Shaping a nanobody against a B3/B4 domain protein

The starting design is a nanobody set against a B3/B4 tRNA-binding domain-containing protein from Lactobacillales.

Target: MTITKQANLEQAQLVTATFGFTNSKKDTAFWDTTLTPLLNEIEADLTLEQIRELPNITATKKAYKAVGLDAARHRPSSDSLLRRVVKGQGLYQINALVDVNNYLSLKLQLPIGSYDLAKIDGPISYQVAEEGAEYAGIGKGAINISHFPTLVDQQDAFGSPISDSTRAMIAPETTEAMLVVYAFGQSPAQLAAIEQTVKTVLQAAFNPEEITTEIIA

Starting design: QVQLQESGGGLVQPGGSLRLSCTASESISSGYLMGWYRQISGKERELVARIDFYGEDTDYSDSVKGRFTITRDNTKNTVYLQMNSLKRGDTAVYYCNALSYDKGTETFIWGQGTQVTVSS

Backbone model:
């Protein structure tokens, strides 16, 4: 799977992982041992004011502004997750991979998307969406993705660091996935650490036979 | 924007049964957590029952556990609330709710409500 980054996203970075796995509708052990403890830690130790100052949140918002997005209107998905948890609202349980995705997003404080690899027709371009572009949002109908950094395959846009689409949505029956960390302003050492964290968490959660990772800087 | 239409409310005796229906204007199979809420006169709207995206996990308020059952039929874009052993305290306007959840952002969509009256 080849991902090419457009020149107008030169400061944006990706850490990707592709893997085969067995998904499920619910992973109670992961919730009990890993996700809920992180949620409790965040709720206890972080405030809404502190979220605004987190380096990864700030870097993400700066990158959005650089492509013409109004940060007040288009909150990074990582910021939205953190705010929900700090307010004591928790997370909805969706399925095993989506829950791991959201755990990683909270842990790394970066936007993360997961996509059903069988629904992607490569090669992939990481590019800024044109004015007037849309894709189908999860539970929202068509959403305006103008100026979003987006992942686009040979068919159409399927992912962004802001809002998910239904096109390559993870389902309980998904058996092959691509997880994408949308990174901004990271050093090479930071990207390597993100890659290692993703590998470690995916190995523990799903024990895949192989995880193929890539850093696109 | 999904629109929700409730039906099945009415007048019933204590101990009786009613089945509420909520039909969505578009597919609910792709990303909606569906539920029923009620508003008892003079009180805030409260959760009655909720059913997850896949129809497997349900959540009920304590006051209705064992008496009410939520189900969903994605082929008909419809959610049902079977209400058995109705009590006078169940008298309320019942609202269907669809929740879309995208990366920690919630959007709540409400129906217009249907009156359930449990009378002496």
């Amino acid at each position: 799977m080849t991902i090419t980054k457009q020149a107008n996203l030169e400061q944006a970075q990706l850490v990707t992982a592709t893997f085969g796995f067995t998904n499920s509708k619910k992973d109670t052990a992961f919730w009990d041992t890993t996700l809920t403890p992180l949620l409790n830690e965040i709720e206890a130790d972080l405030t809404l004011e502190q979220i605004r100052e987190l380096p990864n949140i700030t870097a993400t918002k700066k990158a959005y502004k650089a492509v013409g997005l109004d940060a007040a209107r288009h909150r990074p998905s990582s910021d939205s997750l953190l705010r929900r948890v700090v307010k004591g609202q928790g997370l909805y349980q969706i399925n095993a991979l989506v829950d791991v995705n959201n755990y990683l997003s909270l842990k790394l404080q970066l936007p993360i998307g997961s996509y059903d690899l069988a629904k992607i027709d490569g090669p992939i371009s990481y590019q800024v969406a044109e004015e007037g572009a849309e894709y189908a949002g999860i539970g929202k109908g068509a959403i305006n993705i103008s100026h979003f950094p987006t992942l686009v395959d040979q068919q159409d846009a399927f992912g962004s660091p802001i809002s998910d689409s239904t096109r390559a949505m993870i389902a309980p029956e998904t058996t092959e996935a691509m997880l994408v960390v949308y990174a901004f302003g990271q050093s090479p050492a930071q990207l390597a650490a993100i890659e290692q964290t993703v590998k470690t968490v995916l190995q523990a959660a799903f024990n895949p036979e192989e995880i193929t990772t890539e850093i696109i800087a | 924007q999904v629109q929700l239409q409730e039906s099945g409310g009415g007048l019933v005796q204590p101990g009786g049964s009613l089945r509420l229906s909520c039909t969505a204007s578009e597919s609910i199979s792709s990303g909606y957590l569906m539920g029923w809420y009620r508003q008892i006169s003079g009180k805030e709207r409260e959760l009655v029952a909720r059913i997850d995206f896949y129809g497997e996990d349900t959540d009920y308020s304590d006051s209705v556990k064992g008496r009410f059952t939520i189900t969903r039929d994605n082929t008909k874009n419809t959610v049902y609330l079977q209400m058995n052993s109705l009590k006078r305290g169940d008298t309320a306007v019942y609202y269907c709710n669809a929740l879309s959840y995208d990366k920690g952002t919630e959007t709540f969509i409400w129906g217009q409500g249907t009156q359930v009256t449990v009378s002496s």

Its CDR3 loop lies across the target's Arg84 and Tyr92 and reaches Asp164, CDR2 meets Lys25, Lys26 and Ile94, and CDR1 touches Tyr92 and Gly139. All structures and outcomes here are model predictions, untested by experiment.

Numbering is sequential, not by an antibody scheme. Changed residues belong to the binder, and their contact partners to the target. Each variant is built on the best design so far, the parent.

Problem. What does S30T/Y32W/L33T/G104D do, given that Tyr32 hydrogen-bonds to Gly139, Leu33 rests on Tyr92, and Ser30 and Gly104 touch little?

Solution. Predicted affinity holds level, and the parent stays. Thr30 reaches Met169 and Asp104 hydrogen-bonds to Ser80, but positions 32 and 33 lose contact. Gains and losses may cancel.

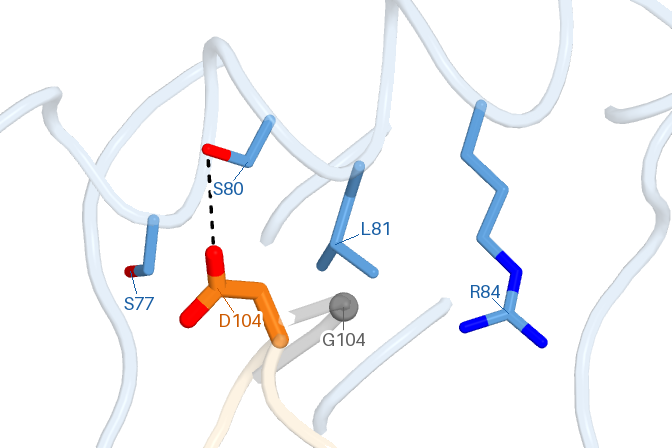
G104D beside target Ser77, Ser80, Leu81 and Arg84, with the old side chain gray, the new orange and the target blue. In every panel, a dashed line is a polar contact in that particular model; the discussion ignores those that don't recur across predictions.

Problem. Lys103 forms a salt bridge with Asp164, Tyr32 lies on Gly139, and Ser30 is free. How does S30M/Y32R/K103D fare?

Solution. It underperforms badly in silico, with no reliable placement. Asp103 would face another carboxylate, so repulsion is a plausible contributor.

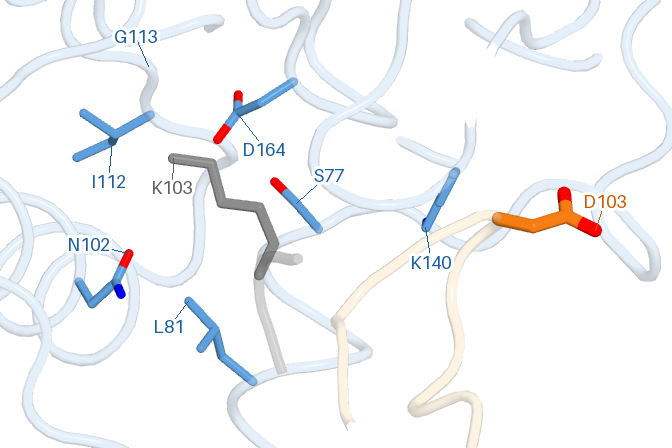
K103D laid onto the parent's pose, near target Ser77, Ile112 and Asp164.

Problem. Tyr101 contacts Arg84, Tyr92 and Ile94, Asp102 pairs with Lys140, and Thr105 bonds to Ser80, which Gly104 grazes. What follows from Y101W/D102T/G104A/T105K?

Solution. The calculation disfavors it and leaves its position uncertain. Altering four neighbors may disturb the fit of CDR3.

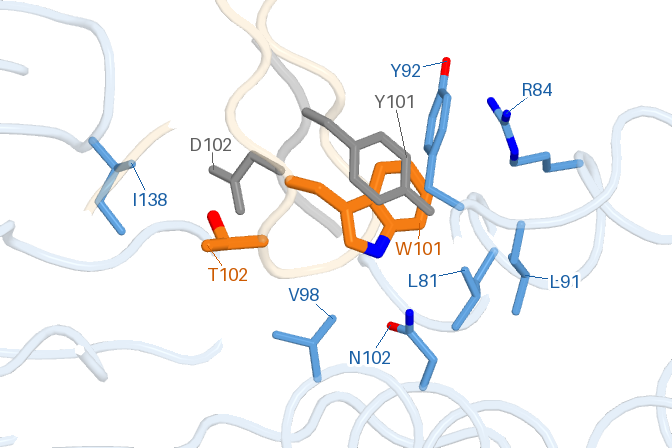
Y101W and D102T among target Arg84, Tyr92 and Ile138.

Problem. Consider Y54R/S100T/D102F. Tyr54 bonds to Ile94 and Asn95, Ser100 touches Gly139, and Asp102 links Lys140, Ser163 and Asp164. What happens?

Solution. Predicted affinity decreases sharply, and no dependable pose emerges. Arg54 may be unwelcome near Lys25, while Phe102 cannot form side-chain hydrogen bonds.

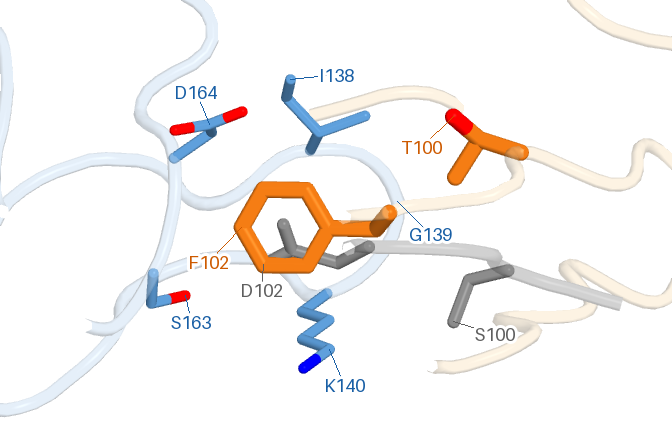
D102F and S100T near target Gly139, Lys140 and Asp164.

Problem. Leu33 meets Tyr92, Phe53 meets Ile94, Ser100 meets Gly139, and Gly104 skims the Ser80 helix. Where does L33I/F53W/S100G/G104S lead?

Solution. The modelled interface deteriorates. Without a trustworthy pose, contacts cannot tell us why.

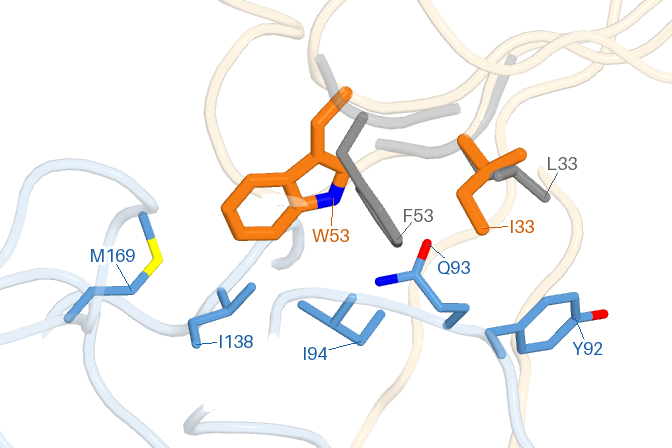
F53W and L33I laid onto the parent's pose, near target Tyr92 and Ile94.

Problem. Tyr32 lies on Gly139, while Tyr54 and Tyr101 both contact Ile94. What about Y32H/Y54K/Y101P?

Solution. This variant is strongly disfavored by the calculation and has no settled pose. Losing three broad rings probably costs packing, and proline may also distort CDR3.

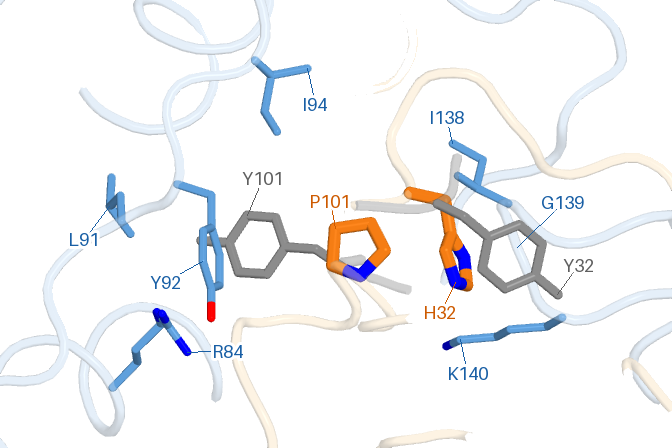
Y101P and Y32H laid onto the parent's pose, near target Arg84, Tyr92 and Gly139.

Problem. Glu56, Asp57 and Asp102 pair with Lys25, Lys26 and Lys140, respectively, and Phe108 brushes Tyr92. What does E56D/D57S/D102N/F108N bring?

Solution. Predicted affinity decreases. The binder shifts, Ser57 hydrogen-bonds to Lys26, and Asp56 and Asn102 hardly touch the target. Losing all three salt bridges together may be too costly.

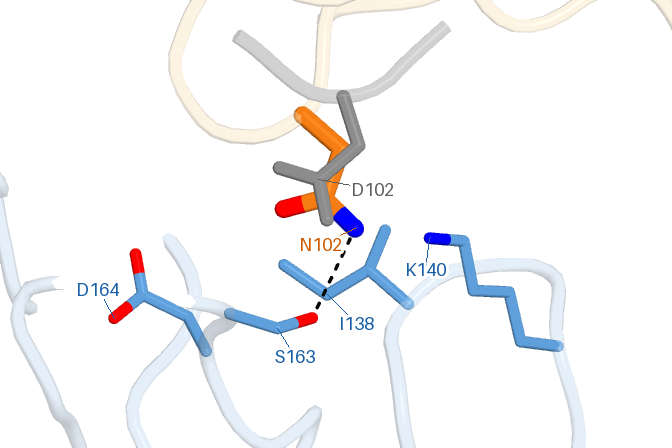
D102N beside target Lys140, Ser163 and Asp164.

Problem. Asp52 has no steady partner, Glu56 pairs with Lys25, and Phe108 grazes Tyr92. How does D52N/E56T/F108H compare?

Solution. It outperforms the parent in silico and replaces it. The new side chains make little contact, but the binder moves, bringing its Ser29 onto Met169 and Ile170 and its Ser30 to Asn95. The benefit may come from this reseating.

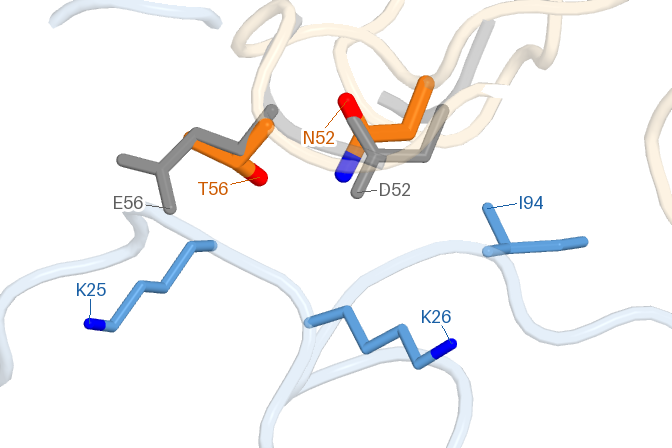
E56T and D52N near target Lys25, Lys26 and Ile94, with the old binder laid onto the new pose.

Problem. Asp57 still forms a salt bridge with Lys26. What does D57S do alone?

Solution. The modelled interface is about as good, so the parent stays. Ser57 only brushes Gln93, while the binder's Thr56 settles against Lys26. This exchange suggests the bridge is dispensable.

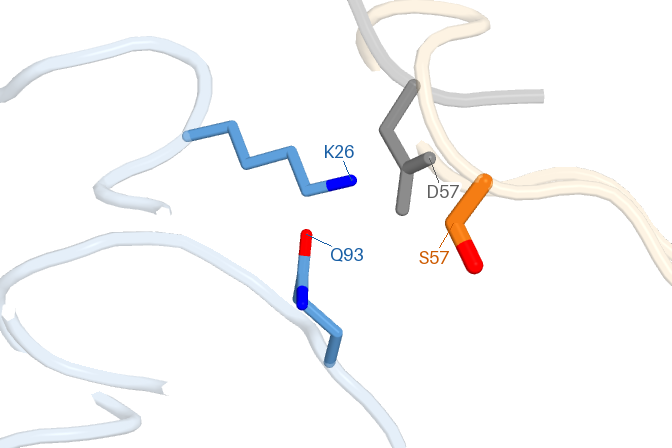
D57S near target Lys26 and Gln93.

Problem. Ser29 holds Met169 and Ile170, Leu33 touches Ile94, Lys103 pairs with Asp164, and Thr107 skims Lys140. What comes of S29V/L33M/K103Y/T107M?

Solution. The variant underperforms in silico. In a shifted pose, Val29 loses the Ile170 bond and Met33 meets Tyr92. Tyr103 makes hydrogen bonds, including to Asp164, but these may not repay the lost charge pairing.

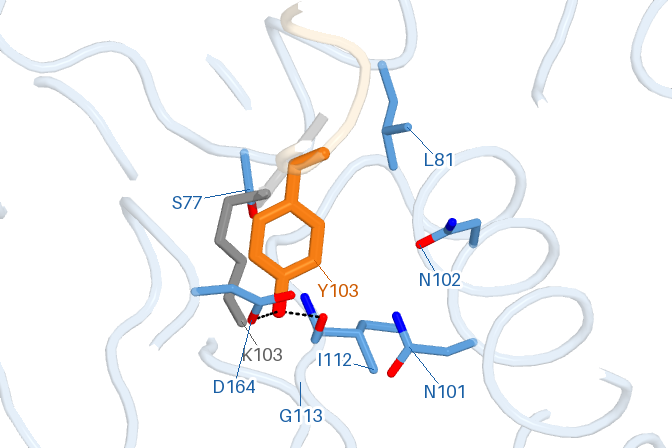
K103Y among target Ser77, Leu81, Ile112 and Asp164.

Problem. Lys103 lies along Ser77 and the stretch from Pro161 to Asp164. What is the effect of K103R?

Solution. Predicted affinity increases, making this the parent. Arg103 keeps the Asp164 bridge and hydrogen-bonds to Ser77, Tyr115 and the backbones of Ile112 and Ser160. Its guanidinium offers more donors than lysine's amine, which likely outweighs the CDR1 contacts lost as the binder shifts.

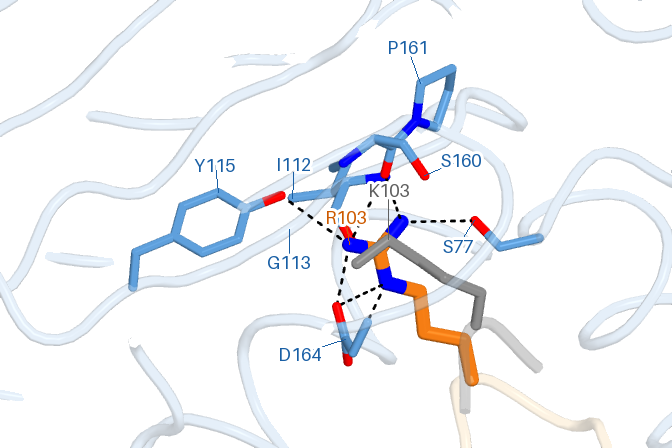
K103R among target Ser77, Ile112, Tyr115, Ser160 and Asp164.

Problem. Now Ser29 and Phe53 lack steady partners, Ser30 grazes Met169, and Ser100 bonds to Ile138. How does S29P/S30I/F53Y/S100V turn out?

Solution. The modelled interface improves, and all four changes carry forward. Pro29 rests on Met169, Ile30 on Ile170, Ala171 and Pro172, Tyr53 on Pro172, and Val100 on Ile138 and Gly139. Together they probably bury more nonpolar surface.

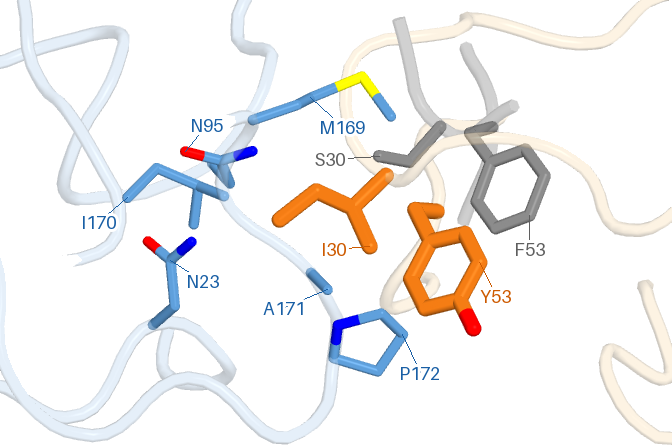
S30I and F53Y beside target Ile170, Ala171 and Pro172.

Problem. Tyr54 contacts Asn23, Ser24 and Asn95, Gly104 skims Ser80, Leu81 and Arg84, and Glu106 binds Arg84 and Tyr92. What does Y54H/G104L/E106V yield?

Solution. Predicted affinity decreases steeply, with no credible pose. Val106 cannot form the salt bridge, and Leu104 may crowd the helix.

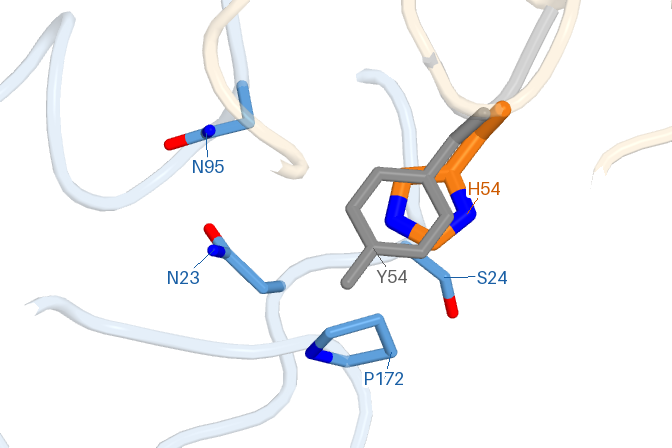
Y54H laid onto the parent's pose, near target Asn23, Ser24 and Asn95.

Problem. Tyr53 rests on Pro172, Thr56 on Lys26, and Gly104 lies by Leu81. And Y53N/T56G/G104L?

Solution. The calculation strongly disfavors it and cannot place it reliably. Leu104 is again a suspect, though lost CDR2 packing could also be responsible.

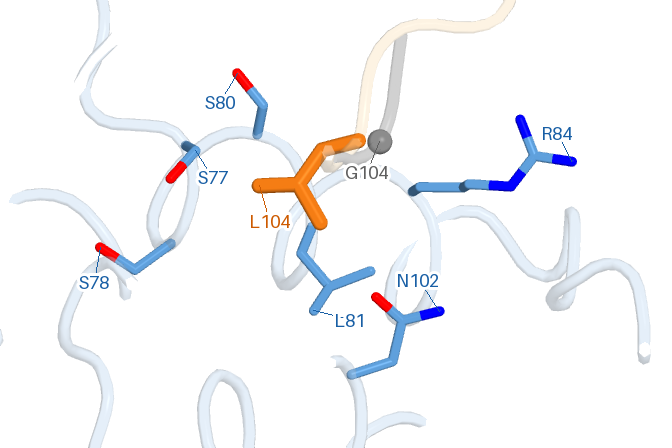
G104L beside target Ser80, Leu81 and Arg84.

Problem. Gly31 brushes Ile94 and Asn95, Thr56 touches Lys26, and Glu106 pairs with Arg84. What results from G31L/T56D/E106Y?

Solution. The modelled interface deteriorates. Leu31 reaches Ile138 and Met169, Asp56 meets Lys25 and Lys26, and Tyr106 lies on Arg84 and Tyr92. The Arg84 bridge and binder Asn52's hydrogen bonds disappear, perhaps outweighing that packing.

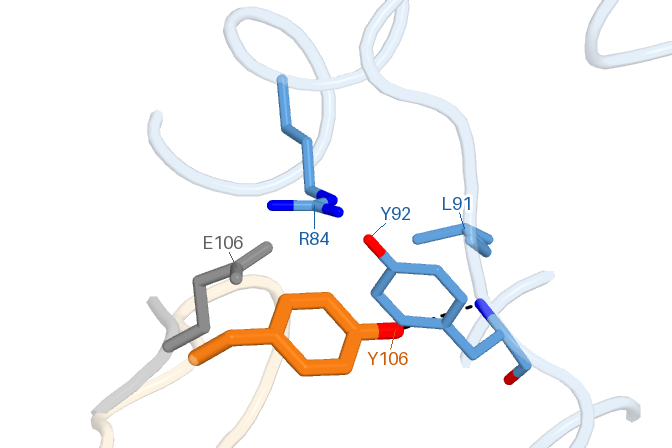
E106Y beside target Arg84, Leu91 and Tyr92.

Problem. Leu33 and Arg50 contact Tyr92, Arg103 pairs with Asp164, and Thr107 grazes Lys140. How does L33W/R50G/R103H/T107V perform?

Solution. It underperforms by a wide margin in silico. Val107 gains packing, but Gly50 touches nothing, Trp33 misses Ile94, and binder Asn52 loses its hold. Mostly neutral His103 hydrogen-bonds to Asp164 without a salt bridge, a likely further cost.

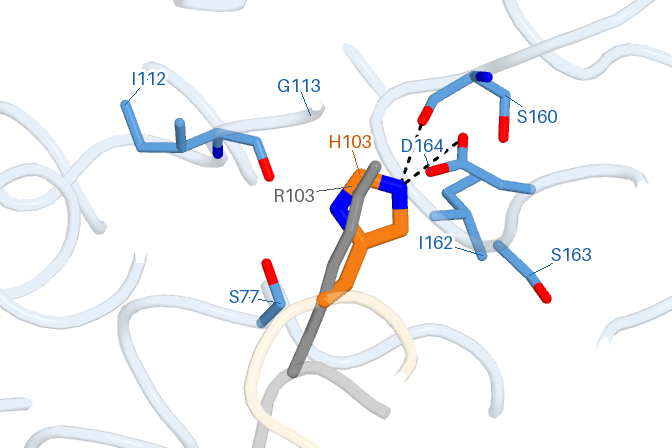
R103H among target Ser77, Ile112, Ser160 and Asp164.

Problem. Arg50 touches Tyr92, Val100 covers Ile138 and Gly139, and Asp102 pairs with Lys140 but sits near the like-charged Asp164. What does R50H/V100Y/D102R do?

Solution. Predicted affinity is essentially unchanged, and the parent stays. His50 keeps Tyr92, Tyr100 hydrogen-bonds to Asp164, and Arg102 forms a salt bridge with it. One charge pair apparently substitutes for another.

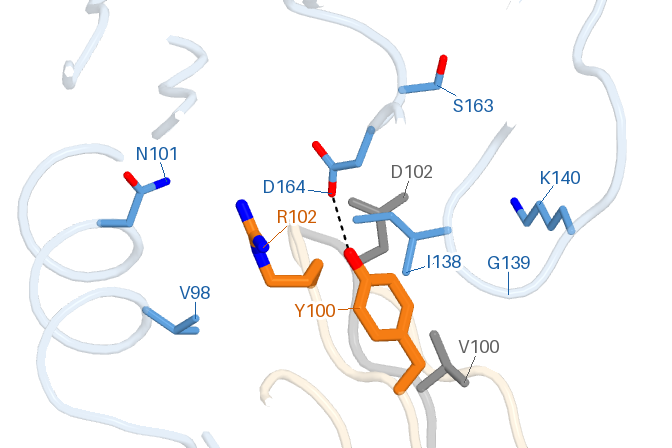
D102R and V100Y near target Ile138, Lys140 and Asp164.

The best design combines S29P/S30I/D52N/F53Y/E56T/S100V/K103R/F108H. It far outperforms the start in silico, with a confidently modelled interface.

Final design: QVQLQESGGGLVQPGGSLRLSCTASESIPIGYLMGWYRQISGKERELVARINYYGTDTDYSDSVKGRFTITRDNTKNTVYLQMNSLKRGDTAVYYCNALVYDRGTETHIWGQGTQVTVSS

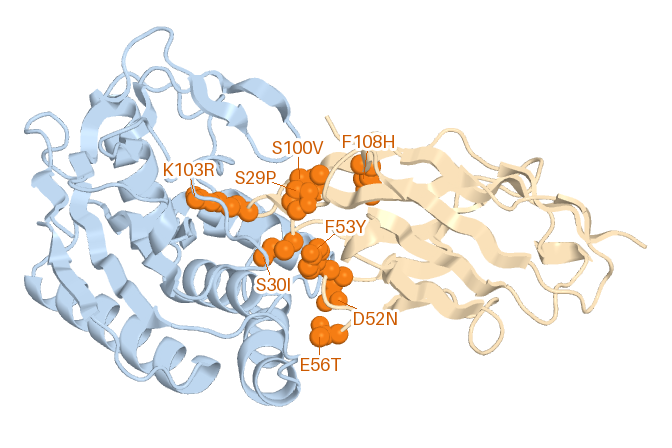
The final complex, target pale blue and binder pale orange, with changed side chains as orange spheres.

What does this target want? The predictions favor arginine at binder position 103, pairing with target Asp164 and bonding to nearby backbone, the only gain traced to a single change. As a group, they favor nonpolar side chains at 29, 30 and 100 and tyrosine at 53, covering the target's Met169 to Pro172 and Ile138. The best model also uses binder Leu33 and Tyr101 against Tyr92 and Ile94, Asn52 for backbone hydrogen bonds, Tyr54 against Asn95, and Glu106 against Arg84.

Position 57 can lose its charge, and 102 can reverse it in suitable company. The predictions argue against acidic or neutral residues at 103, leucine at 104, and replacing Tyr54, Tyr101 or Glu106, although each warning comes from variants carrying several changes.